# Side-chain changes in a minibinder against a bacterial flavin reductase family protein

The target is a flavin reductase family protein from bacteria.

Target sequence: MRTLRDALGRFATGVAVVTTTSPGGRRTGVTVNSFTAVSLDPALVLWCLSERAPSVPAFLRAGRFAVNVLAAGQADLSQRFARPAPDKFAGVETCLTPSGLPALAGALAFFACRTVTTYEAGDHRLFIGEVEHFQWQEGEPLVFHGGRYRELCTMDLAMDRIGA

Starting binder sequence: GGDDDDGFYDINFYENKEYLLTEAEFDFVKSLGKNSDKKTFFKTAASVARSGKASNALLSALFYAFYYYFGDDDDEDLDELLELLEKYMKR

Computed backbone of the complex, before any changes:
């Protein structure tokens, strides 16, 4: 049977870990594939999280978050932050940033955001943030498609094989 | 299908149901936070953990809800609850 989930899965996405810090310095993070750009001026991004995810209250209370866009070699980080587990940050290399929000080393991009609004949307909560600080580097992205991790195929190689 | 390939991973709309609260668990945690004082919430969360039957999602949610409803900076009860809940979390 063709499900809505299967149809939605036709749309390839990147993978991100959204992080925050609670008062008292506790860190949390959750893997999503729902990250998208909203606006350049003001600089706005969006992501959403299941209302039944355990970490929703942490993100609501924090009022800020960081988006860490994962690189192709970071599927293990994606798996680590997708599930509730003890000591998610144990052994995870992070970088210092002016934001104080956890920045995952090796990520392709980092967006430190102030939460400007949230919206209850069926079984998910949308978070819209204004970007206050960002960094990025070159590299290949971790891709999610059809419930599976994927990698990009280089267009130049495909064109060379066709005899272009 | 419901193929359990090692390469499959639940993110958002593909989430493994074990990573999320059930409807009953969500209602339980929300009601506990709204209707209990800090001491009662702590004792209930500890009892849930010691049962050995709670999912990691439920234990995580109890911690984040305790923080959300009752947490302060310098809160020894937060540290104590986290240590207790993590003791009963699987892997």
């Amino acid at each position: 049977m063709r499900t809505l989930r299967d149809a939605l899965g036709r749309f390839a996405t990147g993978v991100a870990v959204v992080t925050t810090t609670s008062p008292g310095g506790r860190r949390t993070g959750v893997t999503v594939n729902s990250f998208t750009a909203v606006s350049l001026d003001p600089a706005l991004v969006l992501w959403c999280l299941s209302e039944r995810a355990p970490s929703v209250p942490a993100f609501l209370r924090a009022g800020r978050f960081a988006v860490n866009v994962l690189a192709a070699g970071q599927a293990d980080l994606s798996q680590r932050f997708a599930r509730p587990a003890p000591d998610k940050f144990a052994g995870v290399e992070t970088c210092l940033t002016p934001s104080g929000l956890p920045a995952l080393a090796g990520a392709l991009a980092f967006f430190a955001c102030r939460t400007v609004t949230t919206y209850e949307a069926g079984d998910h909560r949308l978070f819209i943030g204004e970007v206050e600080h960002f960094q990025w580097q070159e590299g290949e992205p971790l891709v999610f498609h059809g419930g599976r991790y994927r990698e990009l195929c280089t267009m130049d190689l495909a064109m060379d094989r066709i005899g272009a | 299908g419901g193929d359990d390939d090692d390469g499959f991973y639940d993110i958002n709309f593909y989430e493994n149901k074990e990573y999320l609260l059930t409807e009953a668990e969500f209602d339980f945690v929300k009601s506990l936070g709204k209707n209990s004082d800090k001491k009662t919430f702590f004792k209930t969360a500890a009892s849930v953990a010691r049962s050995g039957k709670a999912s990691n999602a439920l234990l995580s949610a109890l911690f984040y809800a305790f923080y959300y409803y009752f947490g302060d900076d310098d809160d020894e009860d937060l540290d104590e609850l986290l240590e207790l809940l993590e003791k009963y979390m699987k892997r």

All structures and binding outcomes described here come from computational prediction, and none has been measured.

## 1. N12L and L21W

With the starting binder as the parent sequence, predicted affinity following N12L and L21W decreases sharply. Both positions lie in binder loops. Asn12 hydrogen-bonds to the target's Asn33 and Ser34 and rests against Val32, while Leu21 lies against the target's Arg52, their backbones joined by a hydrogen bond.

The mutant cannot be placed reliably on the target. Leucine has no side-chain group for hydrogen bonding and tryptophan needs much more room, so either mutation could be responsible.

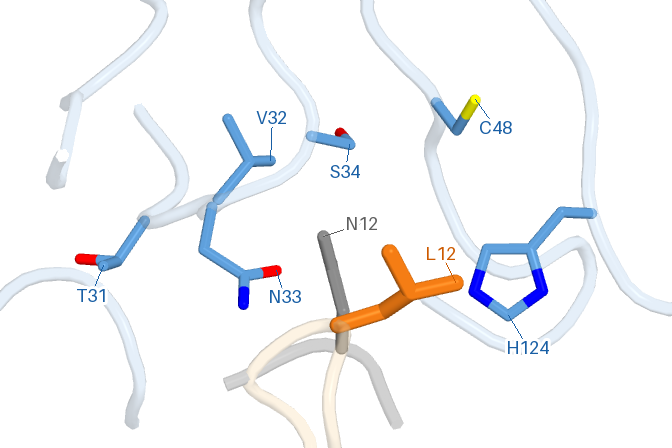
N12L near target Val32, Asn33 and Ser34, with the old side chain in gray, the new one in orange and target residues in blue. Dashes in these pictures mark polar contacts in a single prediction; only those that persist from model to model count as bonds in the text.

## 2. D6L and Y68K

With D6L and Y68K introduced, modelled affinity falls steeply. The binder's loop residue Asp6 has no stable partner, and leucine there only grazes the target's Asp123. Tyr68, in binder helix 3, lies against the target's Pro57 and Arg61. Lysine keeps only the proline contact, and the binder shifts position. A positive charge beside Arg61 is a plausible cause, although the two mutations are not separated.

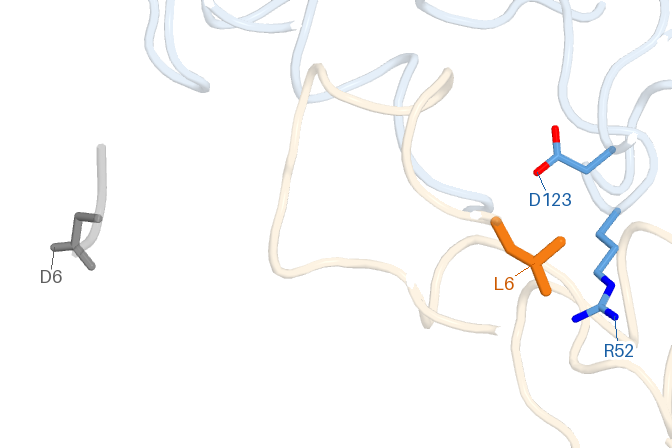
D6L with target Arg52 and Asp123, the old binder superposed on the new pose.

## 3. L21Y

Once L21Y is adopted, the binder is predicted to hold the target far more loosely. Leucine's close contact with the target's Arg52 gives way to a complex with no dependable arrangement. Tyrosine could in principle make the same backbone hydrogen bond, so the likely difficulty is fitting its ring. Bulk at this position may also be enough to explain mutant 1.

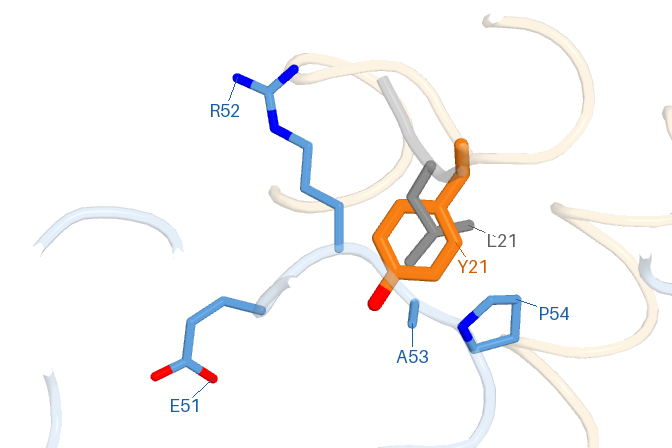
L21Y beside target Glu51, Arg52, Ala53 and Pro54.

## 4. G71K

The G71K mutant should bind the target less avidly than the parent sequence. Gly71, in the loop after binder helix 3, hydrogen-bonds through its backbone to the target's Arg61. Lysine merely rests against that arginine, bringing like charges together. Farther away, binder Asn56 loses its hold on target Pro84, and binder Glu86 its hydrogen bond to target Asp87. Glycine may allow a loop shape that other residues adopt less easily.

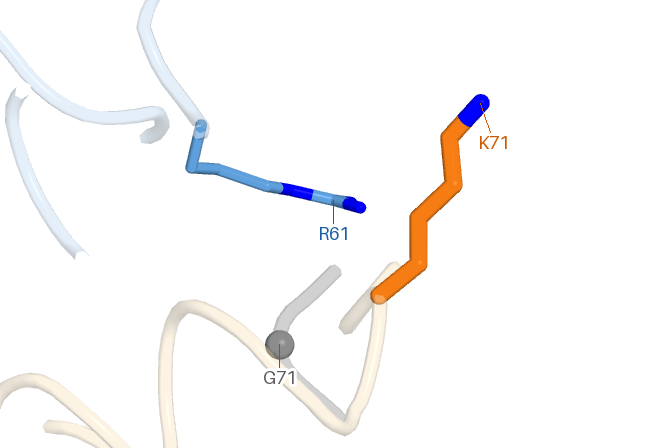
G71K and target Arg61, the old binder superposed on the new pose.

## 5. Y14T

Predicted affinity following Y14T is maintained, and the parent sequence is kept. The binder's loop residue Tyr14 hydrogen-bonds to the backbone of target Arg5 and touches Arg5, Gly9, Phe144, Gly146 and Gly147. Threonine makes no lasting contact, and binder Ile11 also leaves target Tyr149.

Meanwhile, binder Glu15 gains a salt bridge to target Arg5, which may compensate. A residue can look well connected and still be replaceable.

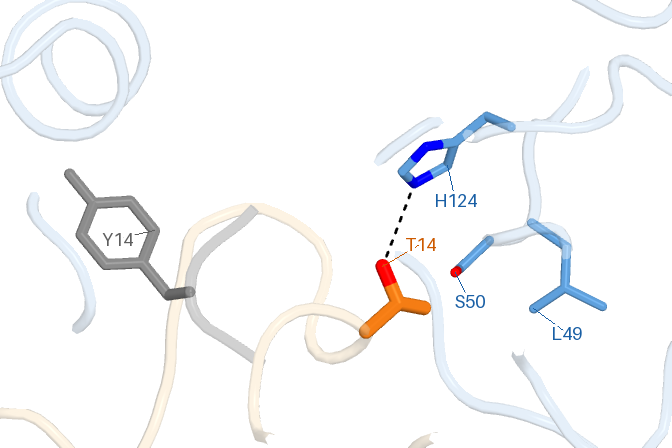
Y14T with target Leu49, Ser50 and His124, the old binder superposed on the new pose.

## 6. F13S and L20I

With F13S and L20I introduced, computed affinity rises, and this mutant becomes the parent sequence. In the binder's loop, Phe13 touches target His124 and makes a backbone hydrogen bond to Arg5, whereas serine only brushes Arg5. Isoleucine at binder position 20 keeps leucine's contacts with target Arg52 and Ala53 but drops Ser50. Binder Ile11 and Glu86 also lose their links to target Tyr149 and Asp87, respectively.

These losses do not explain the gain. Perhaps the loop settles more easily with a small polar residue at 13 or a β-branched one at 20, but neither mutation can be credited alone.

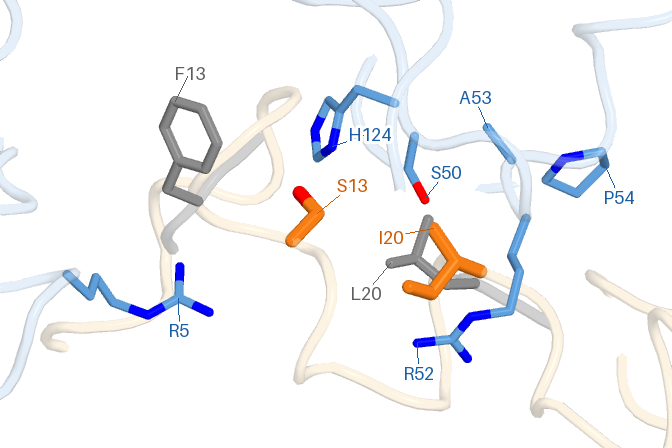
F13S and L20I with target Arg5, Ser50, Arg52, Ala53 and His124.

## 7. Y19E and D73M

Once Y19E and D73M are adopted, the binder is expected to bind much more loosely. Its loop residue Tyr19 lies against the target's Arg83 and Pro84, and glutamate keeps only Pro84 despite having a charge that complements arginine. In another binder loop, Asp73 rests on target Pro23, while methionine scarcely reaches Pro23 and Gly24.

Binder Tyr68 gains a backbone hydrogen bond to target Arg61, but binder Ile20, Glu23 and Asn56 each lose an interaction. The cost could come from either mutation.

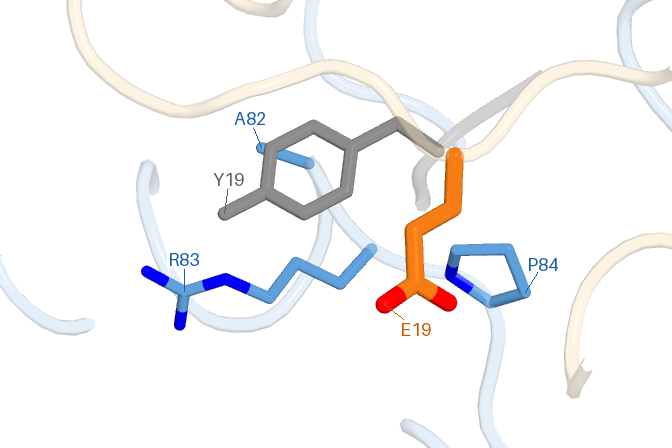
Y19E beside target Ala82, Arg83 and Pro84.

## 8. Y9I

The Y9I mutant should bind less avidly than the parent sequence. By now the binder's loop residue Tyr9 only skims the target's Asn33 and Phe144, and isoleucine skims Asn33 alone. So small a difference in contacts does not account for the result. An effect of β-branching on the loop's shape is one possibility.

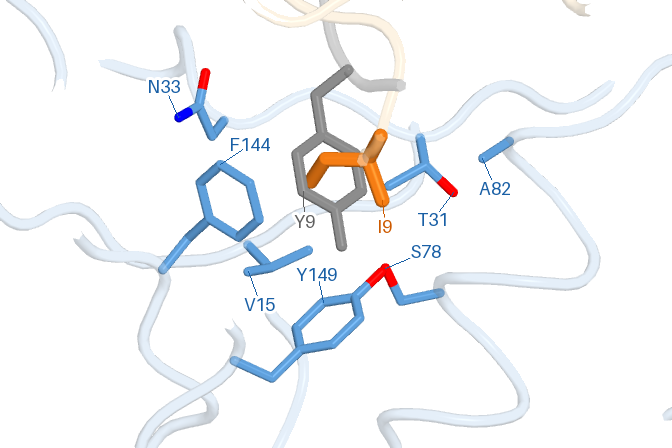
Y9I with target Val15, Thr31, Asn33, Phe144 and Tyr149.

## 9. Y67E

Predicted affinity following Y67E increases, and the mutation joins F13S and L20I in the parent sequence. Tyr67, in binder helix 3, rests against the target's Ser22 and Arg61. Glutamate gives up Ser22, keeps both the contact and the backbone hydrogen bond with Arg61, and forms salt bridges to Arg26 and Arg61.

Placing a carboxylate within reach of two arginines is the likely source of the gain. Elsewhere, binder Tyr19 gains a hydrogen bond to target Arg83, and binder Arg91 leaves target Pro86.

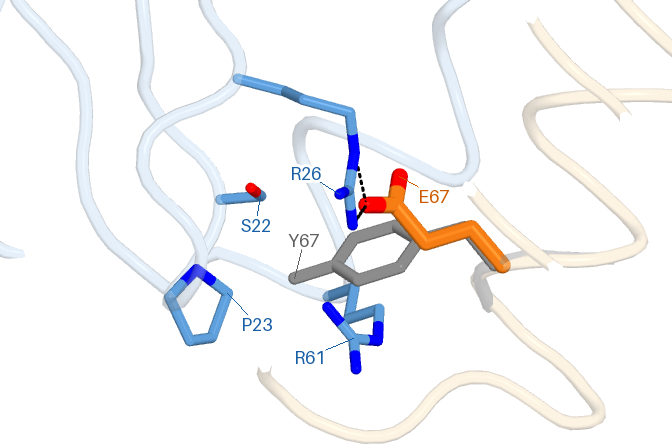
Y67E among target Ser22, Pro23, Arg26 and Arg61.

## 10. F66M

With F66M introduced, modelled affinity holds steady, and the parent sequence is unchanged. Although position 66 neighbours Glu67 in binder helix 3, neither phenylalanine nor methionine there engages the target consistently, which probably explains the tolerance. Binder Glu86 regains its hydrogen bond to target Asp87, while binder Tyr19 loses its hydrogen bond to Arg83 and binder Tyr64 its contact with Pro57.

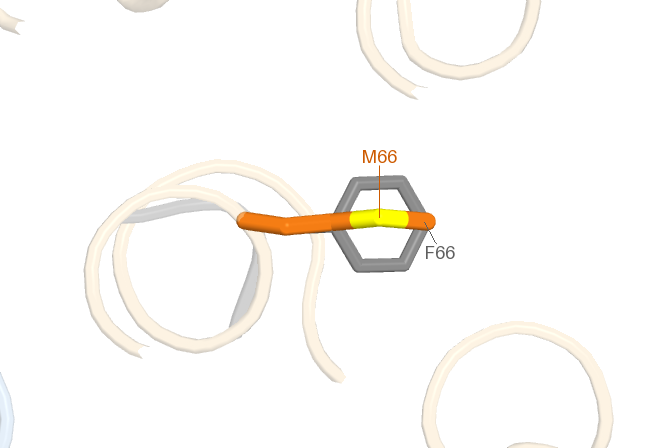
F66M, with no target residue near enough to be drawn.

## 11. G7Y and I20D

Once G7Y and I20D are adopted, the binder is predicted to bind more loosely. Binder loop position 7 remains marginal, with glycine grazing target Ala82 and tyrosine grazing Arg5 and Gly147. At binder position 20, aspartate keeps isoleucine's contact with target Arg52 and hydrogen-bonds to Ser50, but loses Ala53.

The binder shifts, bringing its Tyr9 and Tyr14 against target Leu8 and Phe144, and its Leu21 loses a backbone hydrogen bond to Arg52. A hydrophobic residue at 20 may seat this loop better, though G7Y could share the blame.

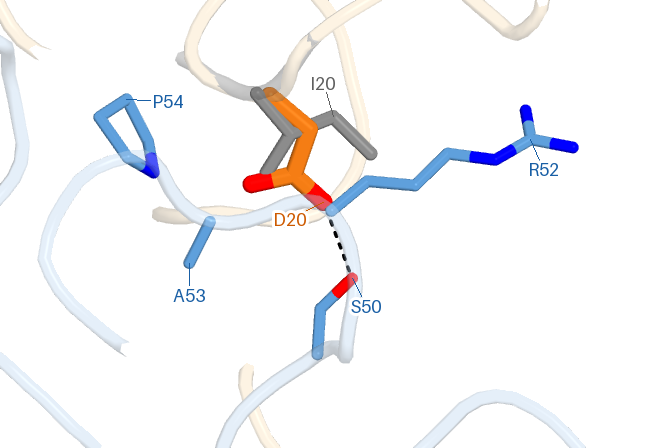
I20D beside target Ser50, Arg52, Ala53 and Pro54.

## 12. Y19L

The Y19L mutant should bind less avidly than the parent sequence. Leucine preserves the binder's contact with target Arg83 but cannot make tyrosine's hydrogen bond to it. Mutant 10 loses that bond at no apparent cost, so the ring itself may matter more. A flat aromatic face suits arginine's guanidinium group in a way that leucine cannot match.

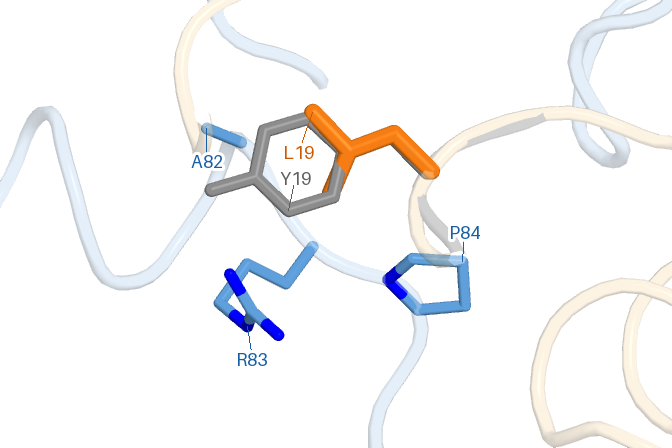
Y19L beside target Ala82, Arg83 and Pro84.

## 13. Y19D and G71D

Computed affinity following Y19D and G71D decreases. Binder Asp19 replaces tyrosine's hydrogen bond with a salt bridge to target Arg83 and touches both Arg83 and Pro84. Binder Asp71 trades glycine's backbone hydrogen bond for a salt bridge to target Arg61.

However, binder Glu67 loses its own bridge to Arg61, suggesting that the two acids compete, and binder Tyr64 leaves target Pro57. Whichever mutation is responsible, new salt bridges need not repay what they displace.

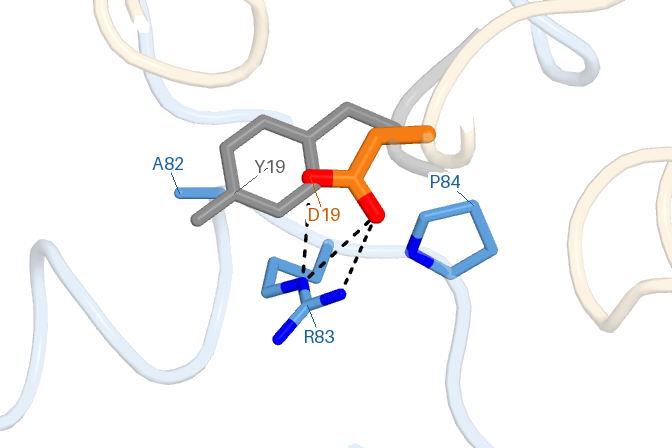
Y19D beside target Ala82, Arg83 and Pro84.

## 14. F8M and L21E

With F8M and L21E introduced, predicted affinity falls a long way. In the current parent sequence, loop residue Phe8 nestles among the target's Val15, Thr31, Asn33, Phe144 and Tyr149, much the same site that binder Ile11 occupies at the start. Methionine finds no stable contact. Glutamate at binder position 21 keeps one backbone hydrogen bond to target Arg52 but loses the backbone pairing and leucine's packing.

The binder moves, its Tyr19 and Ile20 leaving target Arg83 and Arg52, while its Tyr9, Ile11 and Glu15 pick up target Leu8, Asn33 and Ala82. Two likely anchors are disturbed at once, so the cost cannot be divided between them.

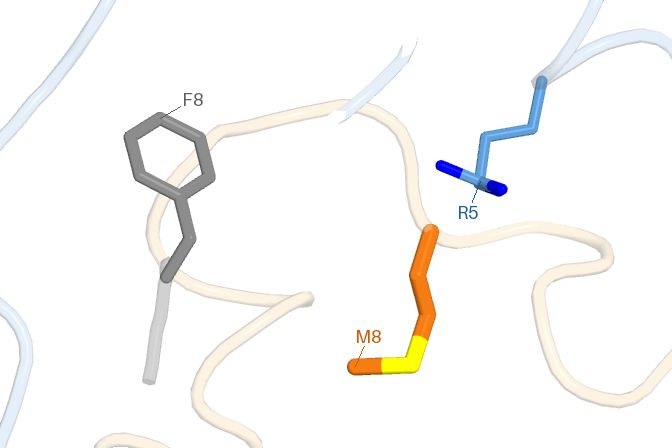
F8M with target Arg5, the old binder superposed on the new pose.

## 15. G7M

Once G7M is adopted, the binder is expected to bind as before, so the parent sequence stays. Glycine's faint contact with target Ala82 disappears, and methionine finds no regular partner, as would suit an exposed loop position. Binder Glu86 gains a hydrogen bond to target Asp87, and binder Tyr19 again loses its bond to Arg83 without evident penalty.

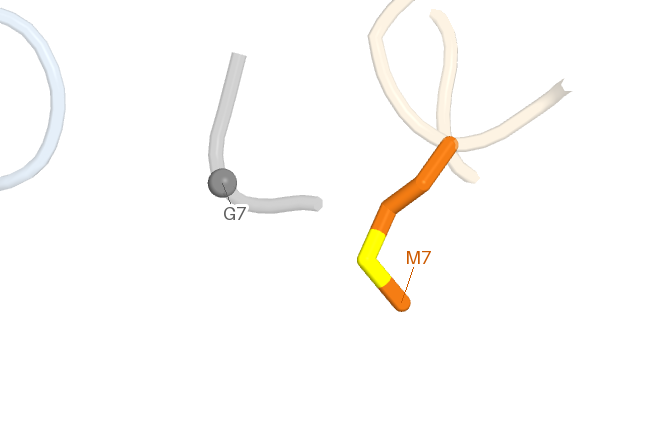
G7M with the old binder superposed on the new pose and no target residue near enough to be drawn.

## 16. Y9L and E23R

The Y9L and E23R mutant should bind about as avidly as the parent sequence, which is retained. Binder Tyr9 now touches target Leu49, whereas leucine touches Leu8 and makes a backbone hydrogen bond to Asn33. In binder helix 1, Glu23 lies against target Arg52, which the like-charged arginine hardly reaches.

The binder shifts, its Asp4 and Tyr14 gaining target Arg5 and Phe144 while its Tyr19 loses the hydrogen bond to Arg83. The mutations may each be harmless or may offset one another.

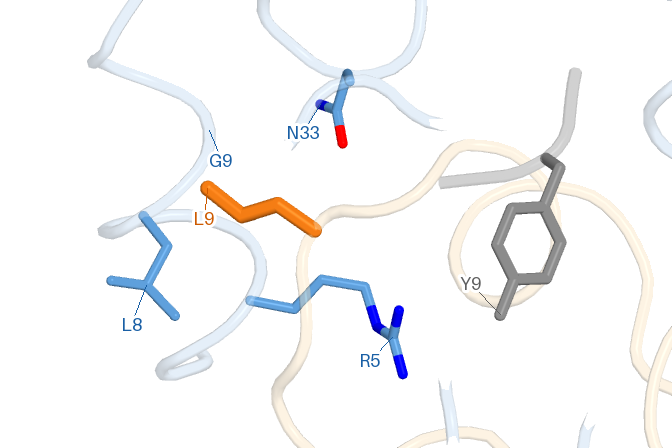
Y9L with target Arg5, Leu8, Gly9 and Asn33, the old binder superposed on the new pose.

## 17. E18A and L21I

Modelled affinity following E18A and L21I decreases. Glutamate and alanine at binder loop position 18 both just brush target Pro84, and Ile21 keeps all of leucine's interactions with target Arg52. Binder Tyr19 gains target Ala53 and loses its hydrogen bond to Arg83.

The contacts offer no clear explanation. Position 21 may be sensitive even to branching, or the lost negative charge may matter near the target's arginines.

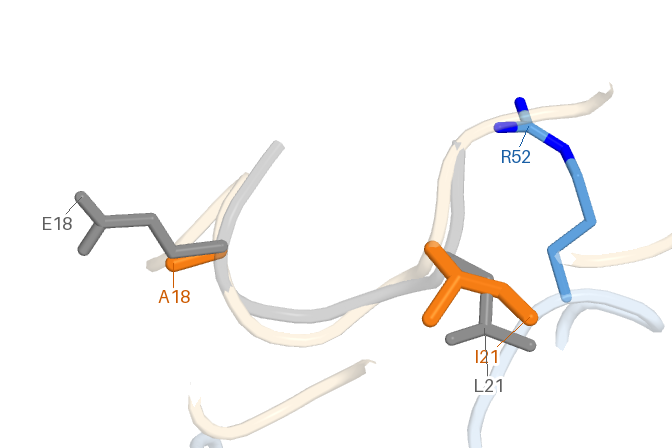
E18A and L21I with target Arg52.

## 18. F8M and A61L

With F8M and A61L introduced, predicted affinity drops sharply. The mutations remove the binder's Phe8 ring from its largely hydrophobic site and enlarge Ala61, which sits in binder helix 3 against target Pro54. No trustworthy arrangement of the complex emerges. Both mutants containing F8M fare very poorly, which casts suspicion on it, but crowding of Pro54 by leucine could also be the cause.

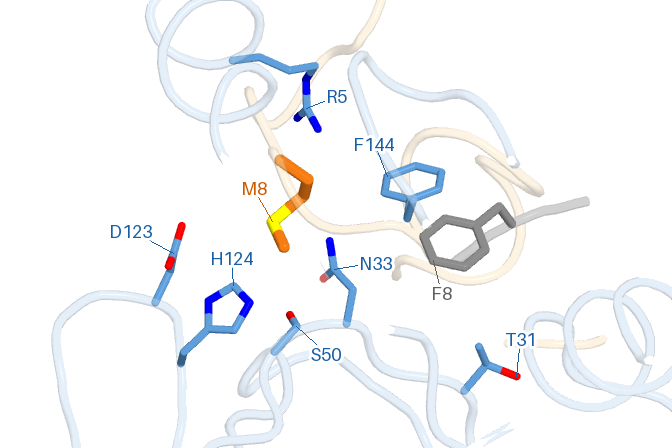
F8M with target Thr31, Asn33, His124 and Phe144, the mutant superposed on the earlier design's pose.

## What the predictions favor for this target

The best design is mutant 9, carrying F13S, L20I and Y67E. It is predicted to bind far better than the starting binder, and its interface is modelled with confidence.

Final binder sequence: GGDDDDGFYDINSYENKEYILTEAEFDFVKSLGKNSDKKTFFKTAASVARSGKASNALLSALFYAFEYYFGDDDDEDLDELLELLEKYMKR

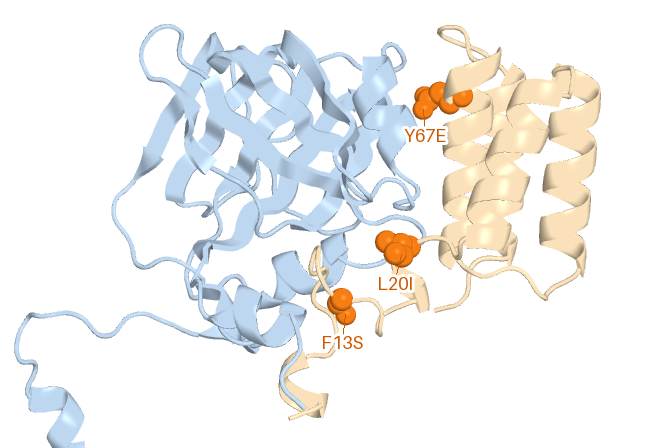
The final complex, with the target in pale blue, the binder in pale orange and side chains that differ from the start as orange spheres.

The predictions favor a binder that meets the target's arginines in different ways. Target Arg26 and Arg61 suit an acid at binder position 67, supported by the binder's Asp79, Tyr68 and Gly71. Target Arg83 appears to prefer tyrosine at 19. Target Arg52 suits backbone pairing with Leu21, beside a hydrophobic residue such as Ile20.

The binder's Phe8, never mutated alone, fills the site around target Val15, Phe144 and Tyr149. Binder Ser60, Ala61 and Tyr64 cover target Pro54, and binder Asn56, Glu86 and Met89 hold the loop from Pro84 to Pro86, though none of these is tested singly. Binder positions 7, 14 and 66 each tolerate a substitution.

The predictions argue against aromatic bulk at 21, isoleucine at 9, and replacing Tyr19 or Gly71. Less certainly, they disfavor losing the rings at 8 and 68 or enlarging Ala61. A nearby target arginine is not reason enough to add an acid: the mutants with new acids at 19, 20, 21 or 71, each paired with another mutation, are all predicted to bind more weakly.